Biochemist: The starting design is an 86-residue minibinder against PhoE, a broad specificity phosphatase from Bacillaceae. How does it sit on its target?

Starting design: SGFYDGMNENQLLAFAVDVLKEALKGGDDAELSDESRQKVIEALKHVGTDAAMALVEELENGEVNDAEDIKELVFKVDLISFANRM

Target: MGKLLLIKHSNPILDSEKPSNQWVLSEEGKQRALLLANQLENYQFSQIFSSVEPKARETADIVANNLGKKVLEKENLHEHRRESNRIIYPRDEFENIMKKFFHYPDQLIFGEETARQAKGRFEKAVLEITNNIQHDEDLVIITHGTVITLFVSNYNFIDCFQFWNSLGMPSVVELKLDDFQLNQVIYL

Backbone model:
Amino acid sequence: MGKLLLIKHSNPILDSEKPSNQWVLSEEGKQRALLLANQLENYQFSQIFSSVEPKARETADIVANNLGKKVLEKENLHEHRRESNRIIYPRDEFENIMKKFFHYPDQLIFGEETARQAKGRFEKAVLEITNNIQHDEDLVIITHGTVITLFVSNYNFIDCFQFWNSLGMPSVVELKLDDFQLNQVIYL
Amino acid sequence: SGFYDGMNENQLLAFAVDVLKEALKGGDDAELSDESRQKVIEALKHVGTDAAMALVEELENGEVNDAEDIKELVFKVDLISFANRM
């Protein structure tokens, strides 16, 4: 039975003049994506699914080019929708917002989606992929930290805030493909 | 020691901010002690990104001294944390 790899993209450029969903990889982000490619040599897959956001797509392109794989963009693999957010929060305020976000999944804490809405959207997209592949290969999806956390929490008992806060760029969240039980998190 | 090696990037950034905020308890007379400066430098070096290393350079070049400098550095570290989560 194959693995499901939910991967948080590599480091973007900090660009305060653009919404975060338009950020692209930094030069260091590109170098870290090569480390990700090396890590993924241990798995067997023919293609990489990617969020449409540039930072995820660029991460996927670098990995795919290094490993000789194809990239397929899939809609609805994007991050928790927060495009209207114009506030750069201090760390402690943003952490408190995210604690509330995970604790009150039906409330619109910030951005354009509740946690339940983002979870449902992302889960539907992932299941559309898993239903159309052979489960004897590994499945690679390059995406984002909040939606990964929400997905994992639906199948595993985790502290969402601590899990979310632990994810670096990039991170590989390895699940069993048949029941989505968490095997490990690989930090790069 | 392995103190910094046991933290992920977001924990390292949080640690740096906590050290800087402790220094800010001195109010208008706040200063960054040599010990606190080194703690922030080491945390940011373990983060190791281009953005973090730019802040290490500011700290090493003597550009972070008074309360306003420390507040500005807190903001810059918080910006990195925010970008990591967006």

Structural biologist: Every structure and binding effect here comes from computation rather than experiment. On the binder's helix 2, Ala14 rests against target Arg91, Asp18 forms a salt bridge with that arginine, and Lys21 pairs with target Asp92. On helix 4, Asp50 makes a backbone hydrogen bond to target Glu28. Helix 5 puts Phe82 against target Ile88, Tyr89 and Phe94, and Arg85 in a salt bridge with target Glu95. The binder's terminal Met86 nestles among target Ser20, Trp23, Arg82 and Phe94.

Biochemist: Compare the F82Y variant with the start: which binds more tightly?

Structural biologist: The variant, by prediction, so it becomes the best design so far. The binder's ring keeps target Ile88 but trades Tyr89 and Phe94 for Trp23, while binder Leu79 gains target Leu14. The added hydroxyl may favor a ring position that suits this partly polar surface.

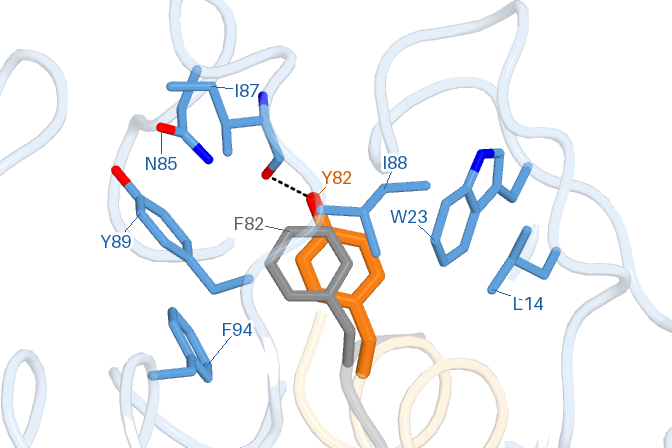
F82Y, with the old side chain gray, the new one orange and target residues, including Trp23, Ile88 and Phe94, blue. Each close-up shows one of several predicted models, with close polar atoms joined by dashes; a bond that most other predictions lack is treated as absent in the text.

Biochemist: In which direction does D50K push binding?

Structural biologist: Sharply downward in the prediction, so Asp50 stays. Binder Asp50 lies against target Glu28 despite their like charges, which makes lysine look attractive. But the variant cannot be placed reliably on the target, so there are no new contacts to interpret.

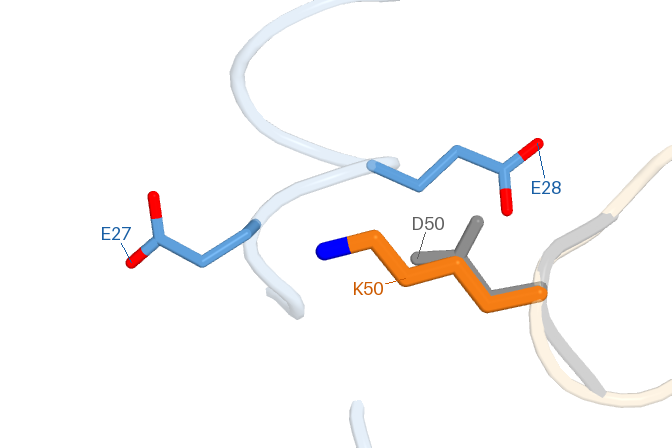
D50K laid onto the earlier design's pose, near target Glu27 and Glu28.

Biochemist: Predict the consequence of V17E with L79R for target engagement.

Structural biologist: Probably much stronger engagement, and both edits carry forward. Binder Val17 only grazes target Arg91, whereas Glu17 lies along it and forms a salt bridge. Binder Arg79 keeps the leucine's contact with target Leu14, and Tyr82 gains a hydrogen bond to target Asn85. The new charge pair plausibly helps, even with binder Lys21 now near Arg91, but neither edit can take sole credit.

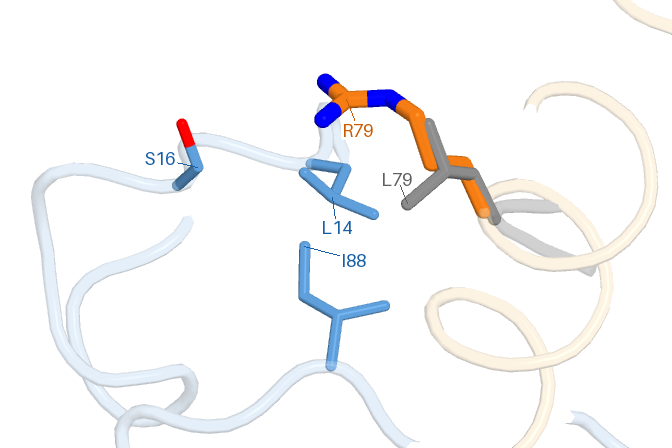
L79R beside target Leu14, Ser16 and Ile88.

Biochemist: Claim: adding N8Y and N10Y improves on the best design so far. Agree or disagree?

Structural biologist: Disagree; it is predicted to bind far worse, and both edits are dropped. Binder Tyr8 reaches target Ser166 and Tyr187, and Tyr10 hydrogen-bonds to target Gln162. However, binder Asn10's bond to the backbone of target Asn165 disappears, and binder Asn84 leaves target Met169. The bulky rings may disturb the fit despite their added contacts.

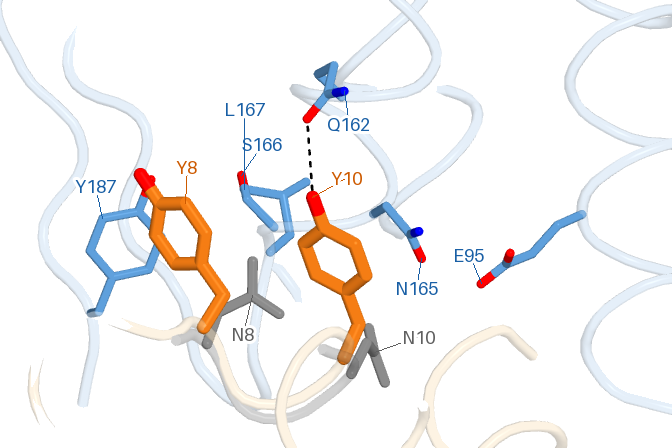
N8Y and N10Y near target Gln162, Asn165, Ser166 and Tyr187.

Biochemist: Take D50K again, now on the best design so far. Which binds more tightly?

Structural biologist: The design with Asp50, by a wide predicted margin, so it stays. Lys50 hardly meets target Glu28 and loses the backbone hydrogen bond, although binder Glu9 gains a salt bridge to target Arg32. Local fit seems to matter more here than opposite charges.

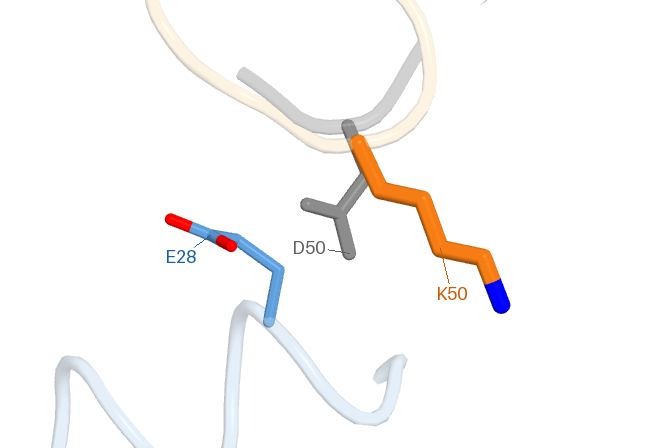
D50K beside target Glu28.

Biochemist: In which direction does A14M push binding?

Structural biologist: Steeply downward, as modelled, and the edit is discarded. Like alanine, binder Met14 contacts target Arg91, but distant contacts change: binder Asn8 gains a bond to the backbone of target Ser166, and Asp50 loses its packing against target Glu28. The longer side chain may shift the whole binder.

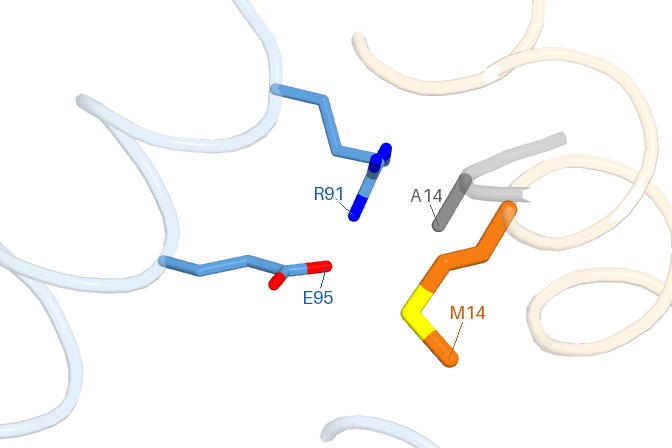
A14M beside target Arg91 and Glu95.

Biochemist: Predict the consequence of A14G.

Structural biologist: Probably weaker engagement, so Ala14 remains. Without the methyl group, this position scarcely reaches target Arg91, and glycine also tends to destabilize helices. Together with the previous step, that suggests a space suited to alanine.

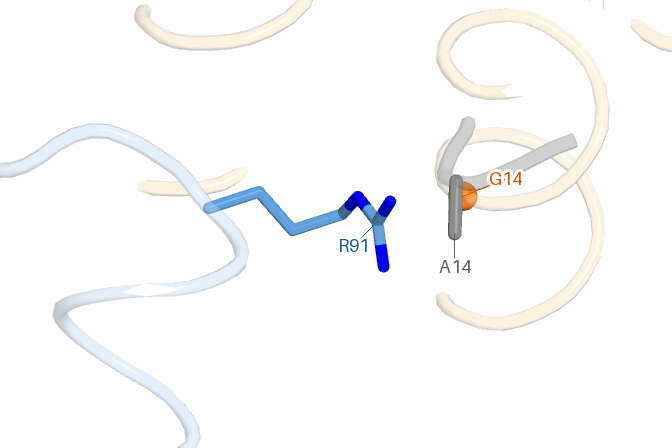
A14G beside target Arg91.

Biochemist: Claim: the D78E variant is a better binder. Agree or disagree?

Structural biologist: Disagree; it is predicted to be about equal, and Asp78 is retained. Either binder residue sits against target Pro90, but glutamate loses the hydrogen bond to the backbone of target Arg91. That bond appears dispensable in this setting.

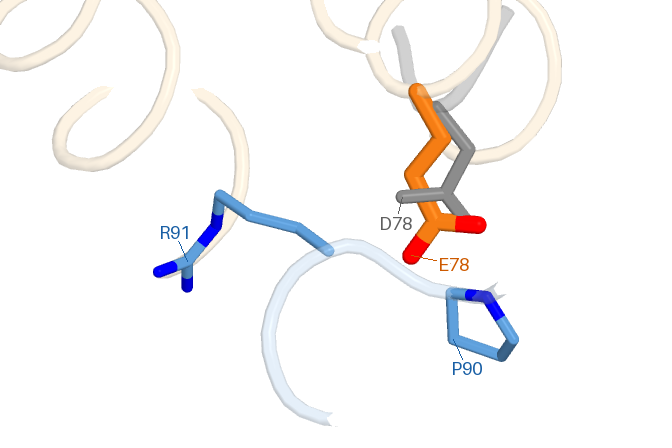
D78E beside target Pro90 and Arg91.

Biochemist: Compare the F75E variant with the best design so far: which binds more tightly?

Structural biologist: The variant is expected to, and F75E carries forward. Neither side chain at this helix 5 position makes a lasting contact with the target, so the contacts do not explain the gain.

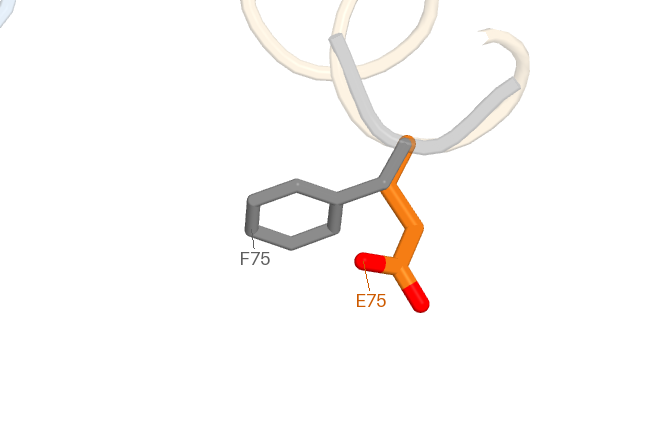
F75E, with no target residue close enough to be drawn.

Biochemist: In which direction does E17D push binding?

Structural biologist: Nowhere; predicted binding stays put, and Glu17 is kept. The shorter aspartate preserves both the packing and the salt bridge with target Arg91, suggesting that charge matters more here than exact reach.

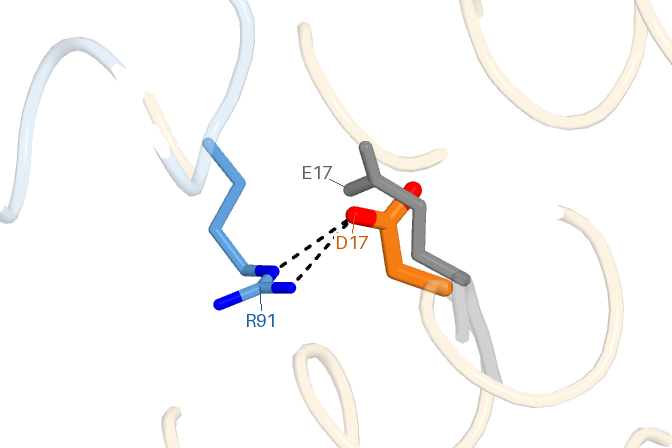
E17D beside target Arg91.

Biochemist: What do you predict for Q11K together with D50E?

Structural biologist: Probably much weaker engagement, so neither is adopted. Binder Gln11 has no stable target contact, and Lys11 only brushes target Gln162 and Asn165. Binder Glu50 keeps the aspartate's interactions with target Glu28. These contacts reveal neither the cause nor which edit is responsible.

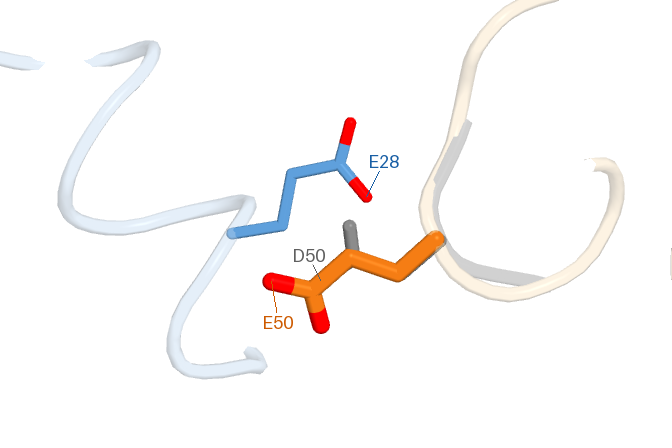
D50E beside target Glu28.

Biochemist: Claim: N8T with R85M makes a better binder. Agree or disagree?

Structural biologist: Disagree; it is computed to bind worse, and the pair is set aside. Binder Thr8 settles against target Ser166. Binder Met85 still touches target Phe94 and Trp164, but lacks the arginine's salt bridge to Glu95 and hydrogen bond to Asn165. Losing those polar links is a likely cause, though this step does not isolate it.

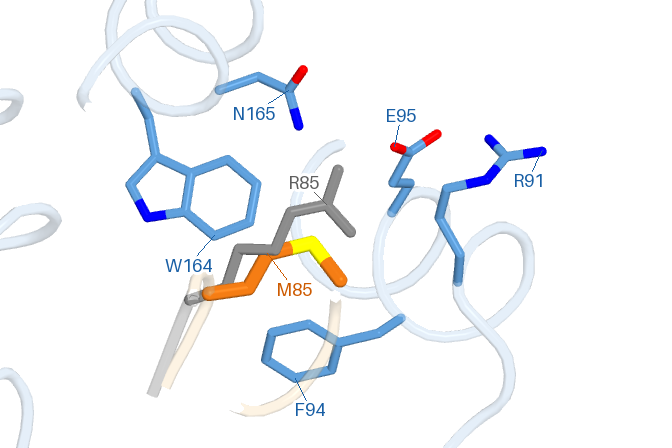
R85M among target Arg91, Phe94, Glu95, Trp164 and Asn165.

Biochemist: Which binds more tightly, the A83R variant or the best design so far?

Structural biologist: The prediction strongly favors the best design so far, so Ala83 stays. Arg83 still contacts target Leu14, but binder Arg79 loses its contacts with target Leu14 and Ile88, and Asp50 no longer packs against target Glu28. A long, charged side chain may crowd this hydrophobic patch.

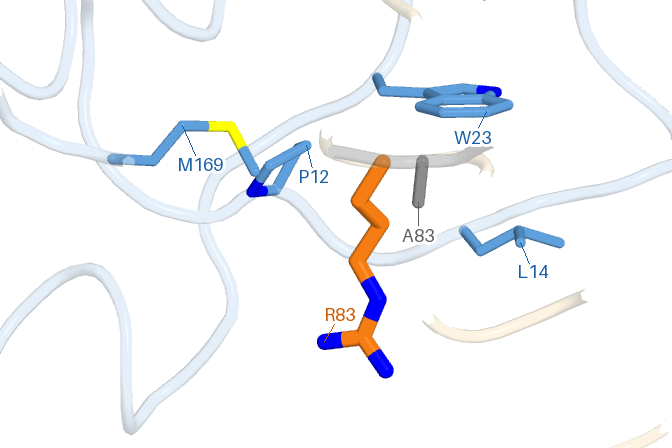
A83R among target Pro12, Leu14, Trp23 and Met169.

Biochemist: In which direction does E17P push binding?

Structural biologist: Far downward, by prediction, and Glu17 remains. Proline gives up the salt bridge and nearly all contact with target Arg91. It also lacks the backbone amide hydrogen that a helix uses, so it may distort the binder's helix 2.

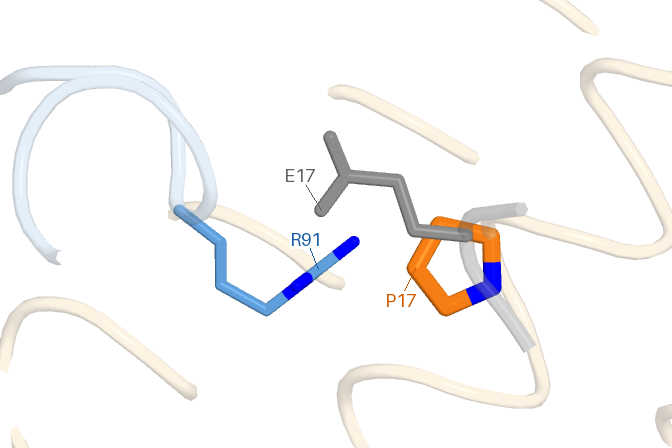
E17P beside target Arg91.

Biochemist: Predict the consequence of Y82E for target engagement.

Structural biologist: Probably much weaker engagement, so Tyr82 is kept. In the best design so far, that ring lies against target Trp23 and Ile88, with hydrogen bonds to target Asn85 and the backbone of Ile87. A carboxylate would presumably suit those hydrophobic neighbors poorly, but the variant has no trustworthy pose to confirm it.

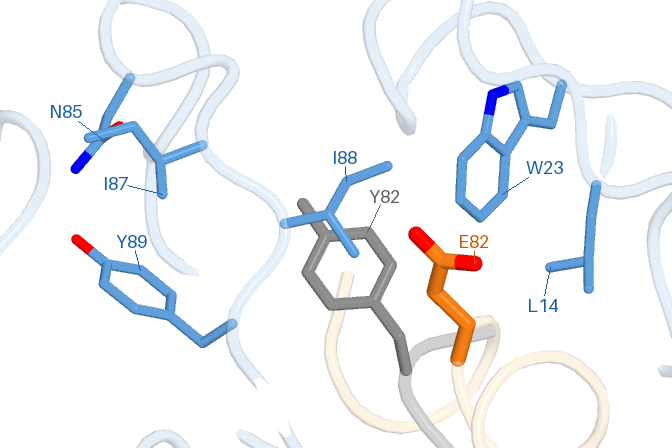
Y82E with target Trp23, Asn85, Ile87 and Ile88.

Biochemist: Claim: Y82M with A83R improves binding. Agree or disagree?

Structural biologist: Disagree; modelled binding is far worse, and neither edit is kept. Binder Met82 touches target Ile88, Arg91 and Phe94, but loses Trp23 and the tyrosine's hydrogen bonds. Binder Arg83 stays against target Leu14. Since A83R alone already fares badly, the methionine's share is unclear.

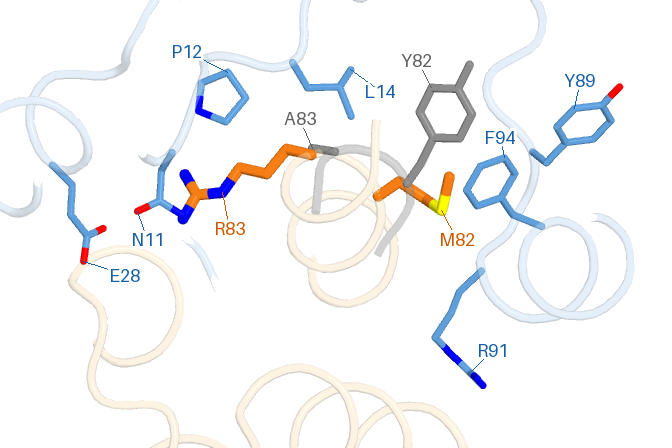
Y82M and A83R near target Leu14, Tyr89, Arg91 and Phe94.

Biochemist: Compare the Y82T variant with the best design so far: which binds more tightly?

Structural biologist: The tyrosine design, by a large computed margin, so it stands. Binder Thr82 contacts target Leu14 and Ile88 but loses Trp23 and the hydrogen bonds to Asn85 and Ile87. A hydroxyl alone seems insufficient without the ring's reach and surface.

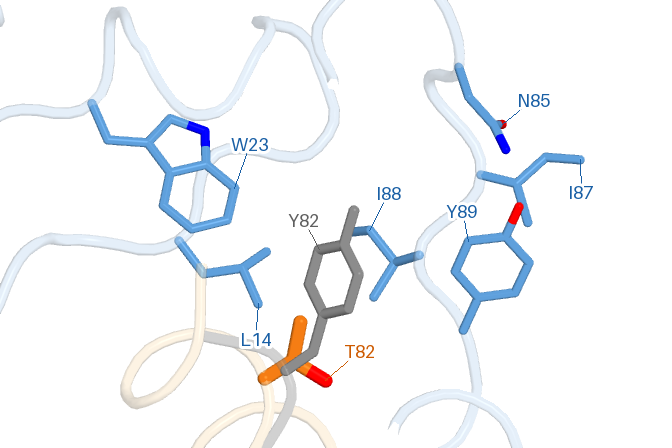
Y82T among target Leu14, Trp23, Asn85 and Ile88.

Biochemist: In which direction do E17I and Y82F together push binding?

Structural biologist: Downward in the prediction, so both are left out. Binder Ile17 touches target Arg91 without a salt bridge. Binder Phe82 fits against target Trp23, Ile88, Tyr89 and Phe94 without the tyrosine's hydrogen bonds. Packing apparently does not replace the polar contacts, though the edits' effects cannot be separated.

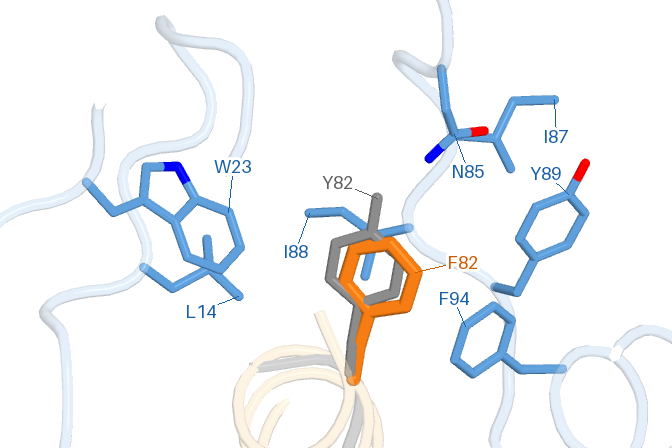
Y82F among target Trp23, Ile88, Tyr89 and Phe94.

Biochemist: Which design comes out best overall?

Structural biologist: The one carrying V17E, F75E, L79R and F82Y. It is predicted to bind far better than the start, with a confidently modelled interface.

Final design: SGFYDGMNENQLLAFAEDVLKEALKGGDDAELSDESRQKVIEALKHVGTDAAMALVEELENGEVNDAEDIKELVEKVDRISYANRM

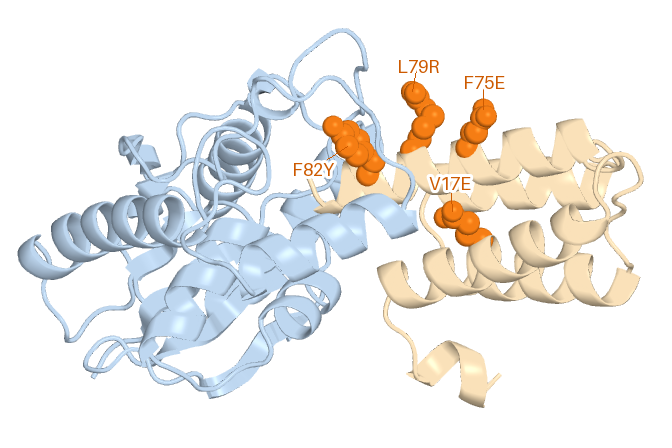
The whole final complex, with the target pale blue, the binder pale orange and side chains that differ from the start as orange spheres.

Biochemist: What does this target want from a binder?

Structural biologist: The predictions favor acidic side chains around target Arg91: glutamate or aspartate at binder position 17, alongside Asp18, with a compact alanine at 14. On helix 5, they favor tyrosine at 82, which combines ring packing against target Trp23 and Ile88 with hydrogen bonding, and alanine at 83 against target Leu14. Arginine looks suitable at binder positions 79 and 85, the latter pairing with target Glu95, though both judgments rest on paired edits. Glutamate is preferred to phenylalanine at 75 for no visible reason. The favored design also keeps binder Asn10 and Asp50, along with Asn84 and Met86, whose contacts no edit tests directly.

The predictions disfavor long side chains at binder positions 14 and 83, glycine at 14, proline at 17, glutamate or threonine at 82, and tyrosines at 8 and 10 together. They also disfavor lysine at 50, however inviting the nearby negative charge on the target looks.